Interviewer: The target is a PadR N-terminal domain-containing transcription regulator from Alphaproteobacteria, and the starting design is an antibody Fv.

Target: MRLLVLAMLAETPRHGYEIIKAIEERFGGSYSPSPGVIYPTLAWLDDMGYAVVEAESGARKRYRVTPEGEAFLTANRAAADDLLARGAHGEGGRRPDMPPPVLRAMENLKLAMRLRLRTGPLDETAAEAIASALDAAALAVERSR

Starting design: VH: QVQLQESGPGLVKPSETLSLTCTVSGFSLTNHELHWVRQAPGKGLEWLGVIAREGTEFYNTPFTSRLTISVDTSKNQFSLKLSSVTAADTAVYYCARENDGAFDHWGQGTLVTVSS VL: EIVLTQSPDFQSVTPKEKVTITCRASQSVFSNLHWYQQKPDQSPKLLIKHASTLESGIPSRFSGSGSGTDFTLTINSLEAEDAATYYCQQSKLFYYTFGQGTKLEIK

Modelled complex:
Amino acid sequence: MRLLVLAMLAETPRHGYEIIKAIEERFGGSYSPSPGVIYPTLAWLDDMGYAVVEAESGARKRYRVTPEGEAFLTANRAAADDLLARGAHGEGGRRPDMPPPVLRAMENLKLAMRLRLRTGPLDETAAEAIASALDAAALAVERSR
Amino acid sequence: QVQLQESGPGLVKPSETLSLTCTVSGFSLTNHELHWVRQAPGKGLEWLGVIAREGTEFYNTPFTSRLTISVDTSKNQFSLKLSSVTAADTAVYYCARENDGAFDHWGQGTLVTVSS
Amino acid sequence: EIVLTQSPDFQSVTPKEKVTITCRASQSVFSNLHWYQQKPDQSPKLLIKHASTLESGIPSRFSGSGSGTDFTLTINSLEAEDAATYYCQQSKLFYYTFGQGTKLEIK
């Protein structure tokens, strides 16, 4: 989140609500961070000297990236570009710390679906069977504790 | 261990100012935001406001002219003042700690009665 | 302002049954929706955060689902101690809002 917010400020100075909206739009409407994440993130960036409130912001603070913030973003460019690329593709929710077994299973599922569709269109029976399996997997994920 | 404790007078006269303090321990006010939430007897929860960690004040619309929230990080204190109270302001008042949008810790609440 | 409408307002239920409570938002809150339990004369207690994440220390019989505008709190096998009032809360925007509450009683 810190790098993402900093990247948004590097594009243009923004109020906290504008950062929320910018992230929401960048993620194609599939994700919107809460103010409870954004405002502590802004406070952290300010404490570190990576962002600063513009002098004429009034009651609604508008943040601007600092030279130190630009340097930090440059030092972390690969990670920042990856975050922005995920948003540009409209991928829902971040899964940056997905455990390797789960990641492998997700990739296997994507491959299996692609290969199945290459053999022809899904009829109603096949589509319902696949949907049922996916719904069961989603339920199992929600229950995993 | 995270603790929040509301304190203040239990009885306030109409037209006066209601003043409450939340004292915290087990976490830093520099790392977490506190909100005020109230509940009139037999009614639901009503969000009052927050002072965001970066200093911006957010008050629920009906209270913008009467509500002041303040924080004193040196004393680990979070305060509420509500001016010009009426019987409609009778409620249990809670301070609550936010973590990423959710209120993960609540004080025990303090009942404030507005009565002549 | 984002209005949260819960359904039902009140439900009398038998132990061991599955209970479902819904929360509908007046506009999309994405997954910025949280569920609380409040017993008489007690503070609210966080059950579910971000629509579906169970808070630490909460029994696994509680679950949450949904995104956008329609959300569900489920109690898969009701216990007597689950008699309480349940609230949803959105954190998409300040000014945060709560649903009106759903009271569960034991039949």

How does the antibody sit?

Designer: Its heavy chain lies along the target helix carrying Val37, Tyr39, Pro40, Ala43 and Asp47. The light chain covers the start of that helix, the preceding loop and Glu24. Antibody residues take H: or L:, target residues have no prefix, and numbering is sequential along each chain. All structures and outcomes here come from comparing computed models, not from measurement.

Interviewer: The first step is H:F58W, at a CDR-H2 ring resting on Tyr39. What happens?

Designer: Predicted affinity falls. The variant has no reliable placement, so I can only suggest that tryptophan is too bulky here.

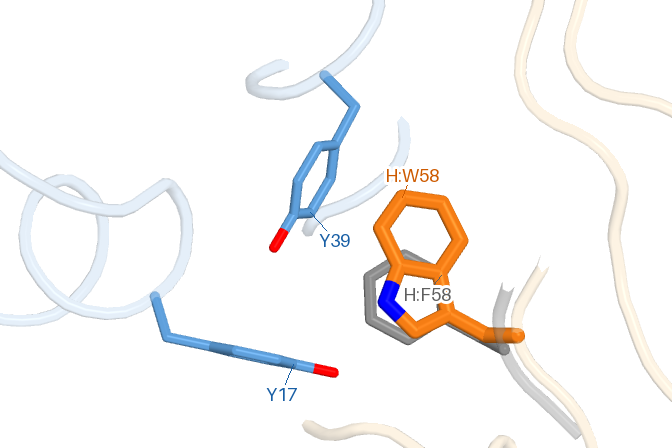
H:F58W laid onto the earlier pose, with the old side chain gray, the new one orange, and target residues Tyr17 and Tyr39 blue. Here and below, any dashes link polar atoms that lie close in one sampled model; only those that persist from model to model count as bonds in the text.

Interviewer: H:Glu54 touches Tyr39 and Ala43, and makes a salt bridge and backbone hydrogen bond with Lys61. What about H:E54W?

Designer: That is expected to be a weaker binder. Its pose is uncertain, but the large indole may not fit beside the helix.

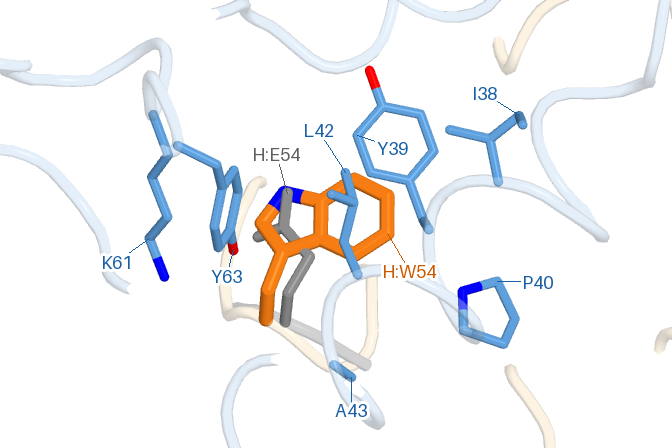
H:E54W laid onto the earlier pose, near Tyr39, Ala43, Lys61 and Tyr63.

Interviewer: And L:F94P, where the CDR-L3 ring lies against Pro35 and Tyr39?

Designer: Predicted affinity drops, and the model settles on no clear arrangement. Proline removes the aromatic surface and may also bend the loop.

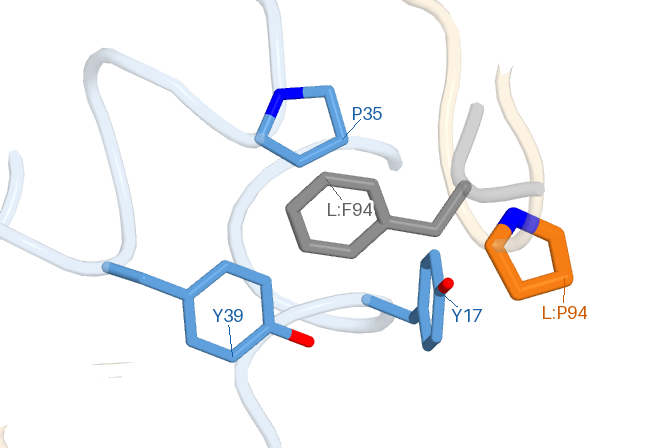
L:F94P laid onto the earlier pose, near Tyr17, Pro35 and Tyr39.

Interviewer: H:F58Y adds a hydroxyl to the ring on Tyr39. How does it compare with the start?

Designer: It is predicted to bind more weakly. There is no dependable pose, though burying a hydroxyl without a partner could be costly.

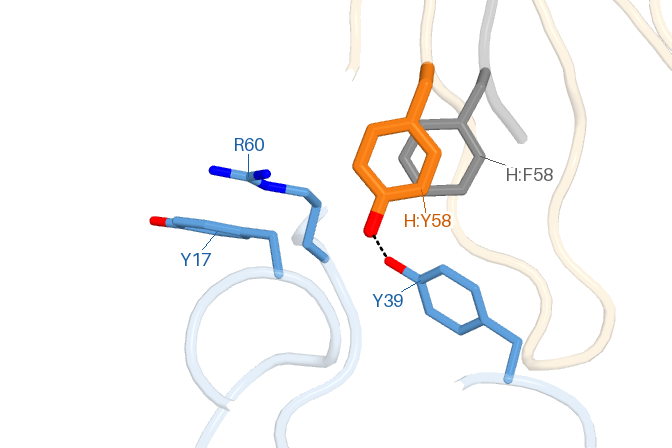
H:F58Y with Tyr17, Tyr39 and Arg60.

Interviewer: In CDR-H1, H:Glu33 sits against Pro40. What does H:E33M do?

Designer: Predicted affinity rises, and this becomes the running best. Methionine touches both Pro40 and Tyr39, whose rings probably suit a nonpolar chain better than a charge. Meanwhile H:Glu54 leaves Ala43 and trades its salt bridge and hydrogen bond with Lys61 for simple packing.

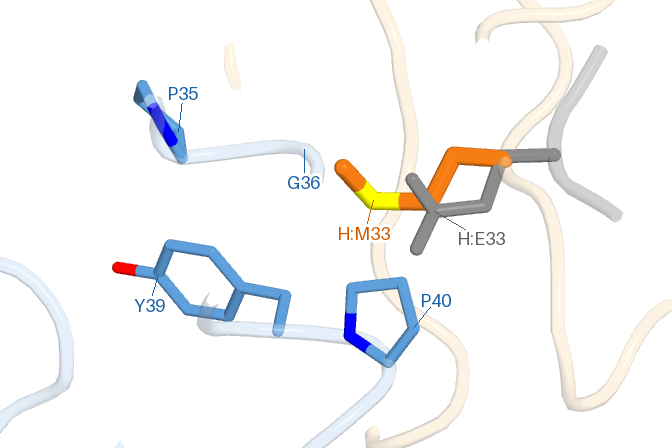
H:E33M with Pro35, Gly36, Tyr39 and Pro40.

Interviewer: In that design, the backbone of H:Gly101 in CDR-H3 hydrogen-bonds to Ser34. What follows from H:G101V?

Designer: A large fall in predicted affinity, with no trustworthy pose. There may be no room for a branched side chain where the target's loop meets its helix.

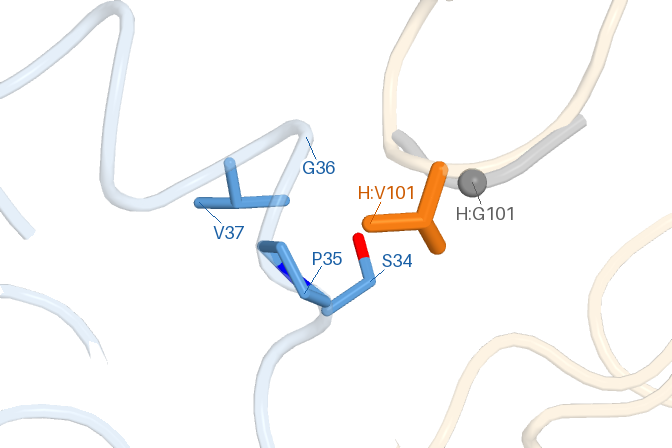
H:G101V laid onto the earlier pose, near Ser34, Pro35, Gly36 and Val37.

Interviewer: H:Phe58 now contacts Tyr39 and Arg60. How does H:F58N fare?

Designer: It is expected to be a much weaker binder. The model cannot place it with confidence; a small polar amide probably cannot replace the ring's packing.

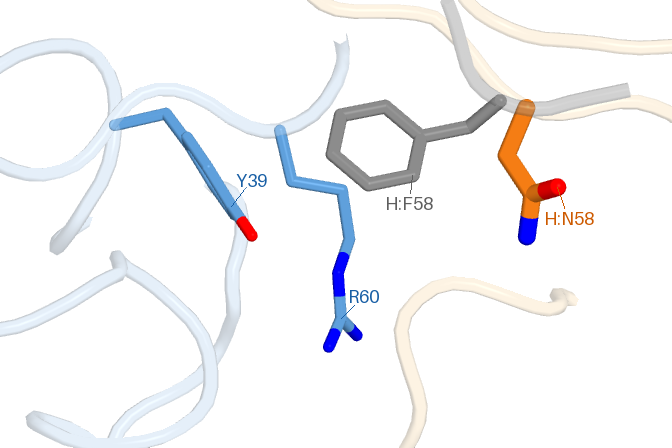
H:F58N with Tyr39 and Arg60.

Interviewer: And H:F58L, replacing that same ring with leucine?

Designer: Predicted affinity falls. Leucine makes no consistent contact with the target, suggesting that this position needs phenylalanine's shape as well as its nonpolar character.

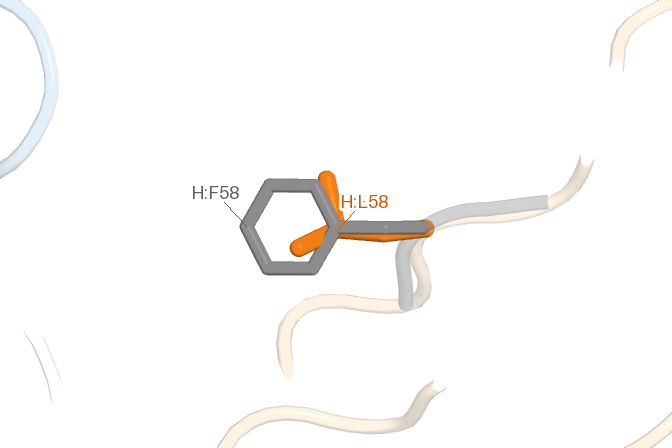
H:F58L, with the old binder laid onto the new pose.

Interviewer: L:Lys92 in CDR-L3 forms a salt bridge with Glu24 and touches Ser32. What about L:K92D?

Designer: Predicted affinity falls sharply. The pose is unresolved, but aspartate would presumably turn attraction to Glu24 into repulsion.

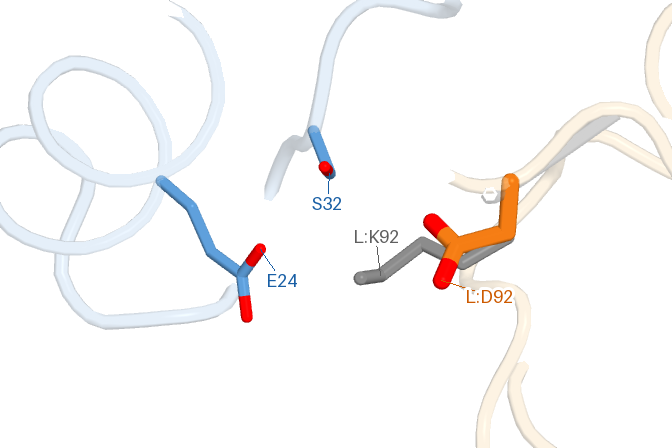
L:K92D laid onto the earlier pose, near Glu24 and Ser32.

Interviewer: Nearby, L:Tyr96 rests on Pro35 and hydrogen-bonds to the Gly36 backbone. What does L:Y96N give?

Designer: A weaker predicted binder. Asparagine keeps no steady hold on the target, probably because it is too short. L:Phe94 gains contacts with Tyr17 and Ile20, which do not make up the difference.

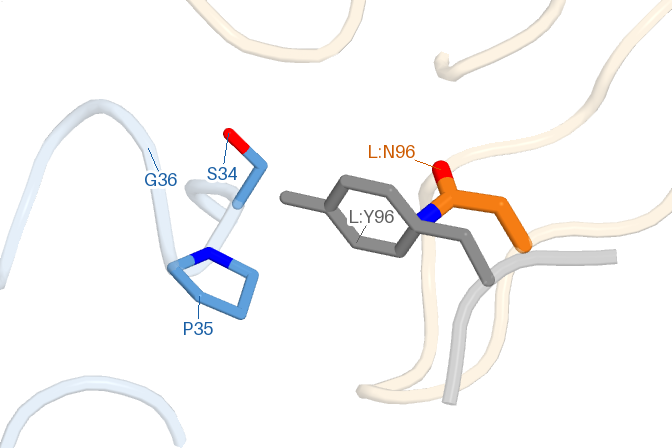
L:Y96N with Ser34, Pro35 and Gly36.

Interviewer: In the running best, H:Glu54 lies against Lys61 and Tyr63. How about H:E54L?

Designer: Predicted affinity is about unchanged, so glutamate stays. Leucine touches Leu42, Ala43, Asp46, Val53 and Tyr63, while L:Ser91 and L:Tyr96 gain hydrogen bonds to Ser34. The added contacts bring no clear advantage.

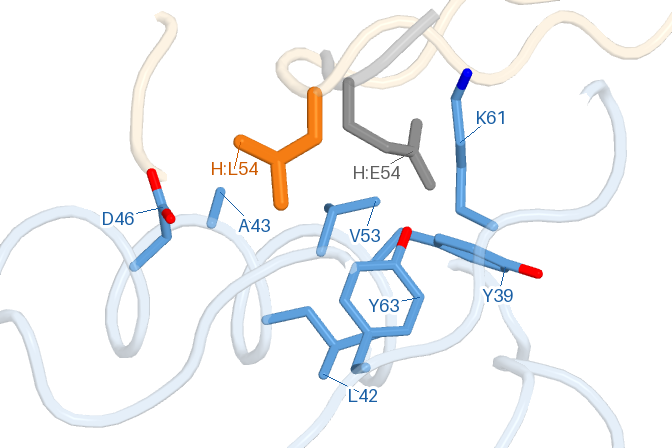
H:E54L with Leu42, Ala43, Asp46, Val53, Lys61 and Tyr63.

Interviewer: H:D100E lengthens a CDR-H3 acid that touches Val37. What is the result?

Designer: This is expected to be a stronger binder, and the edit joins H:E33M in the running best. Glutamate still touches Val37. Elsewhere H:Phe58 reaches Tyr17, L:Asn32 meets Ser34, and the L:Ser91 backbone hydrogen-bonds to Ser34, although H:Glu98 loses its hydrogen bond to the Gly36 backbone. The extra length may let both chains settle more favorably.

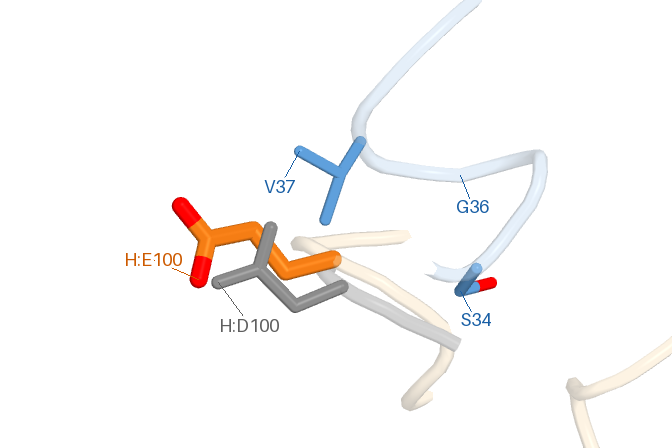
H:D100E with Ser34, Gly36 and Val37.

Interviewer: L:Phe30 in CDR-L1 spans Glu24 and the loop from Gly29 to Ser32. What happens with L:F30W?

Designer: Predicted affinity falls. Tryptophan keeps Gly29, Ser30 and Ser32 but misses Glu24 and Tyr31. H:Met33 also loses Pro40, H:Phe58 loses Tyr17, and L:Asn32 loses Ser34, so the larger ring may shift the whole antibody.

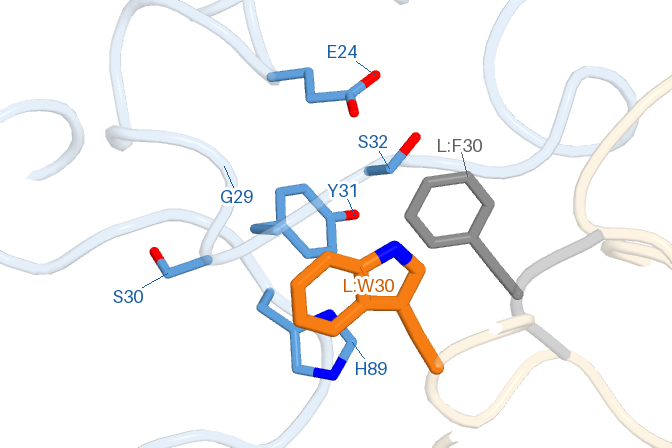
L:F30W with Glu24, Gly29, Ser30, Tyr31 and Ser32.

Interviewer: H:Glu54 currently touches Tyr39 and Lys61. What if H:E54D shortens it?

Designer: Expected binding stays about level, and the edit is not kept. Aspartate contacts Lys61 and Tyr63 and hydrogen-bonds to the latter, while L:Asn32 loses Ser34. Those changes may roughly cancel.

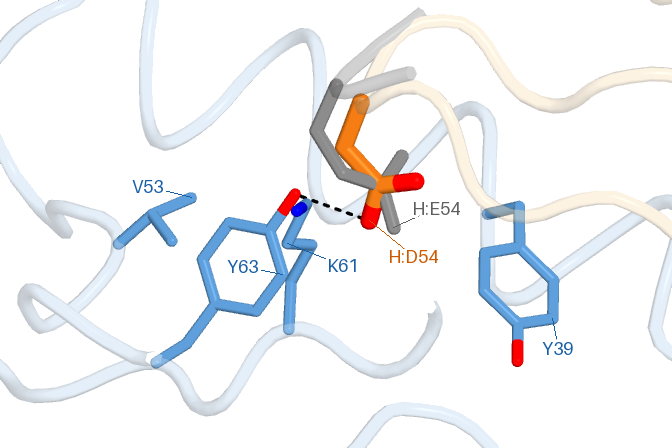
H:E54D with Tyr39, Val53, Lys61 and Tyr63.

Interviewer: And H:E98D, shortening a CDR-H3 acid that grazes Ser34 and Gly36?

Designer: Predicted affinity rises, so the running best takes this edit too. Aspartate only brushes Gly36, while H:Arg53 gains a salt bridge with Asp46. The local contacts do not explain the gain, though a shorter acid may be easier to accommodate.

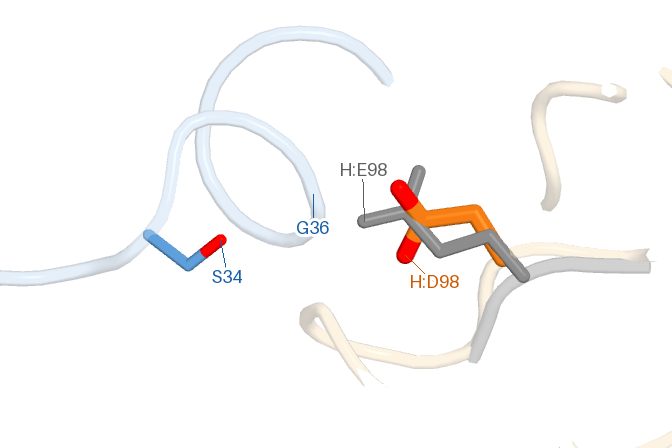
H:E98D with Ser34 and Gly36.

Interviewer: H:Gly101 now lightly touches Ser34 and Gly36. How does H:G101T do?

Designer: It is expected to be a far weaker binder. Threonine presses against Gly36, H:Glu100 loses Val37, and L:Ser91 loses a hydrogen bond to Ser34. As with valine, the side chain probably wedges the surfaces apart.

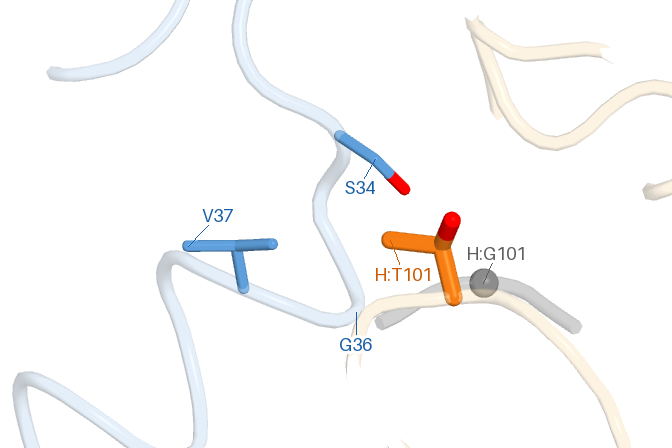
H:G101T with Ser34, Gly36 and Val37.

Interviewer: L:Phe94 now packs against Tyr17, Pro35 and Tyr39, with a backbone hydrogen bond to Tyr17. What about L:F94Y?

Designer: Predicted affinity goes down. Tyrosine retains only Pro35, which suggests that its hydroxyl fits poorly among the target's rings.

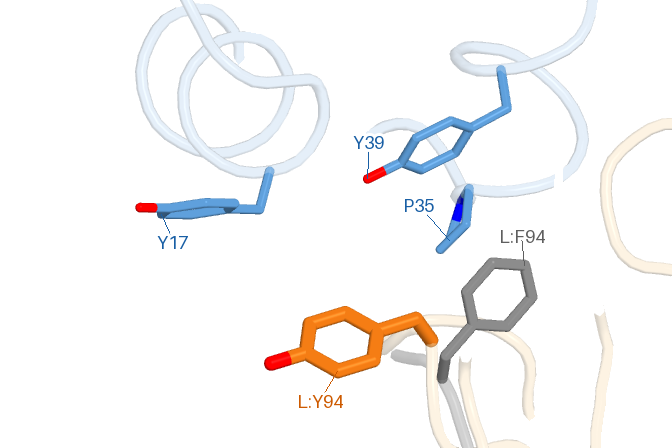
L:F94Y with Tyr17, Pro35 and Tyr39.

Interviewer: Which design ranks highest overall?

Designer: The one carrying H:E33M, H:D100E and H:E98D. It has a confidently modelled interface and is expected to be a much stronger binder than the start.

Final design: VH: QVQLQESGPGLVKPSETLSLTCTVSGFSLTNHMLHWVRQAPGKGLEWLGVIAREGTEFYNTPFTSRLTISVDTSKNQFSLKLSSVTAADTAVYYCARDNEGAFDHWGQGTLVTVSS VL: EIVLTQSPDFQSVTPKEKVTITCRASQSVFSNLHWYQQKPDQSPKLLIKHASTLESGIPSRFSGSGSGTDFTLTINSLEAEDAATYYCQQSKLFYYTFGQGTKLEIK

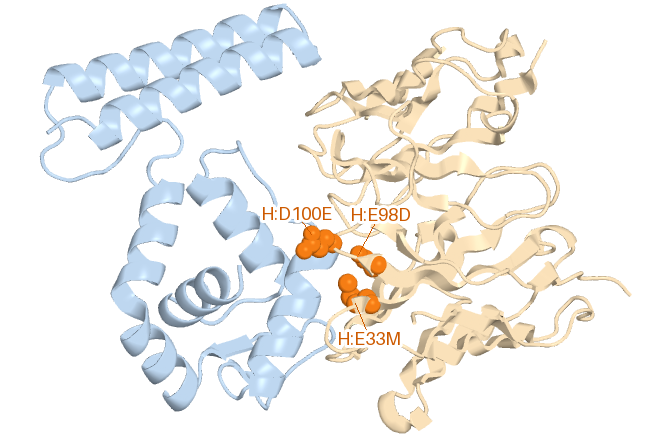
The final complex, with the target pale blue, the binder pale orange, and side chains that differ from the start as orange spheres.

Interviewer: What does this target want from a binder?

Designer: The predictions favor nonpolar packing around Tyr39, from H:Met33, H:Phe58 and L:Phe94, with both rings also reaching Tyr17. L:Phe30 covers the target's loop. At all three ring positions, phenylalanine outranks every replacement tried.

They also favor matched charges, with L:Lys92 facing Glu24. H:Arg53 likewise pairs with Asp46 and Asp47, though no step varies it. Around Ser34 to Val37, the preference is for a close fit: glycine at H:101, the shorter acid at H:98, the longer acid at H:100, and tyrosine at L:96 for hydrogen bonding.

Position H:54 is more forgiving, accepting leucine or aspartate but not tryptophan. The largest predicted losses, and so the main things to avoid, come from a branched side chain at H:101, an acid at L:92, and a small polar residue at H:58.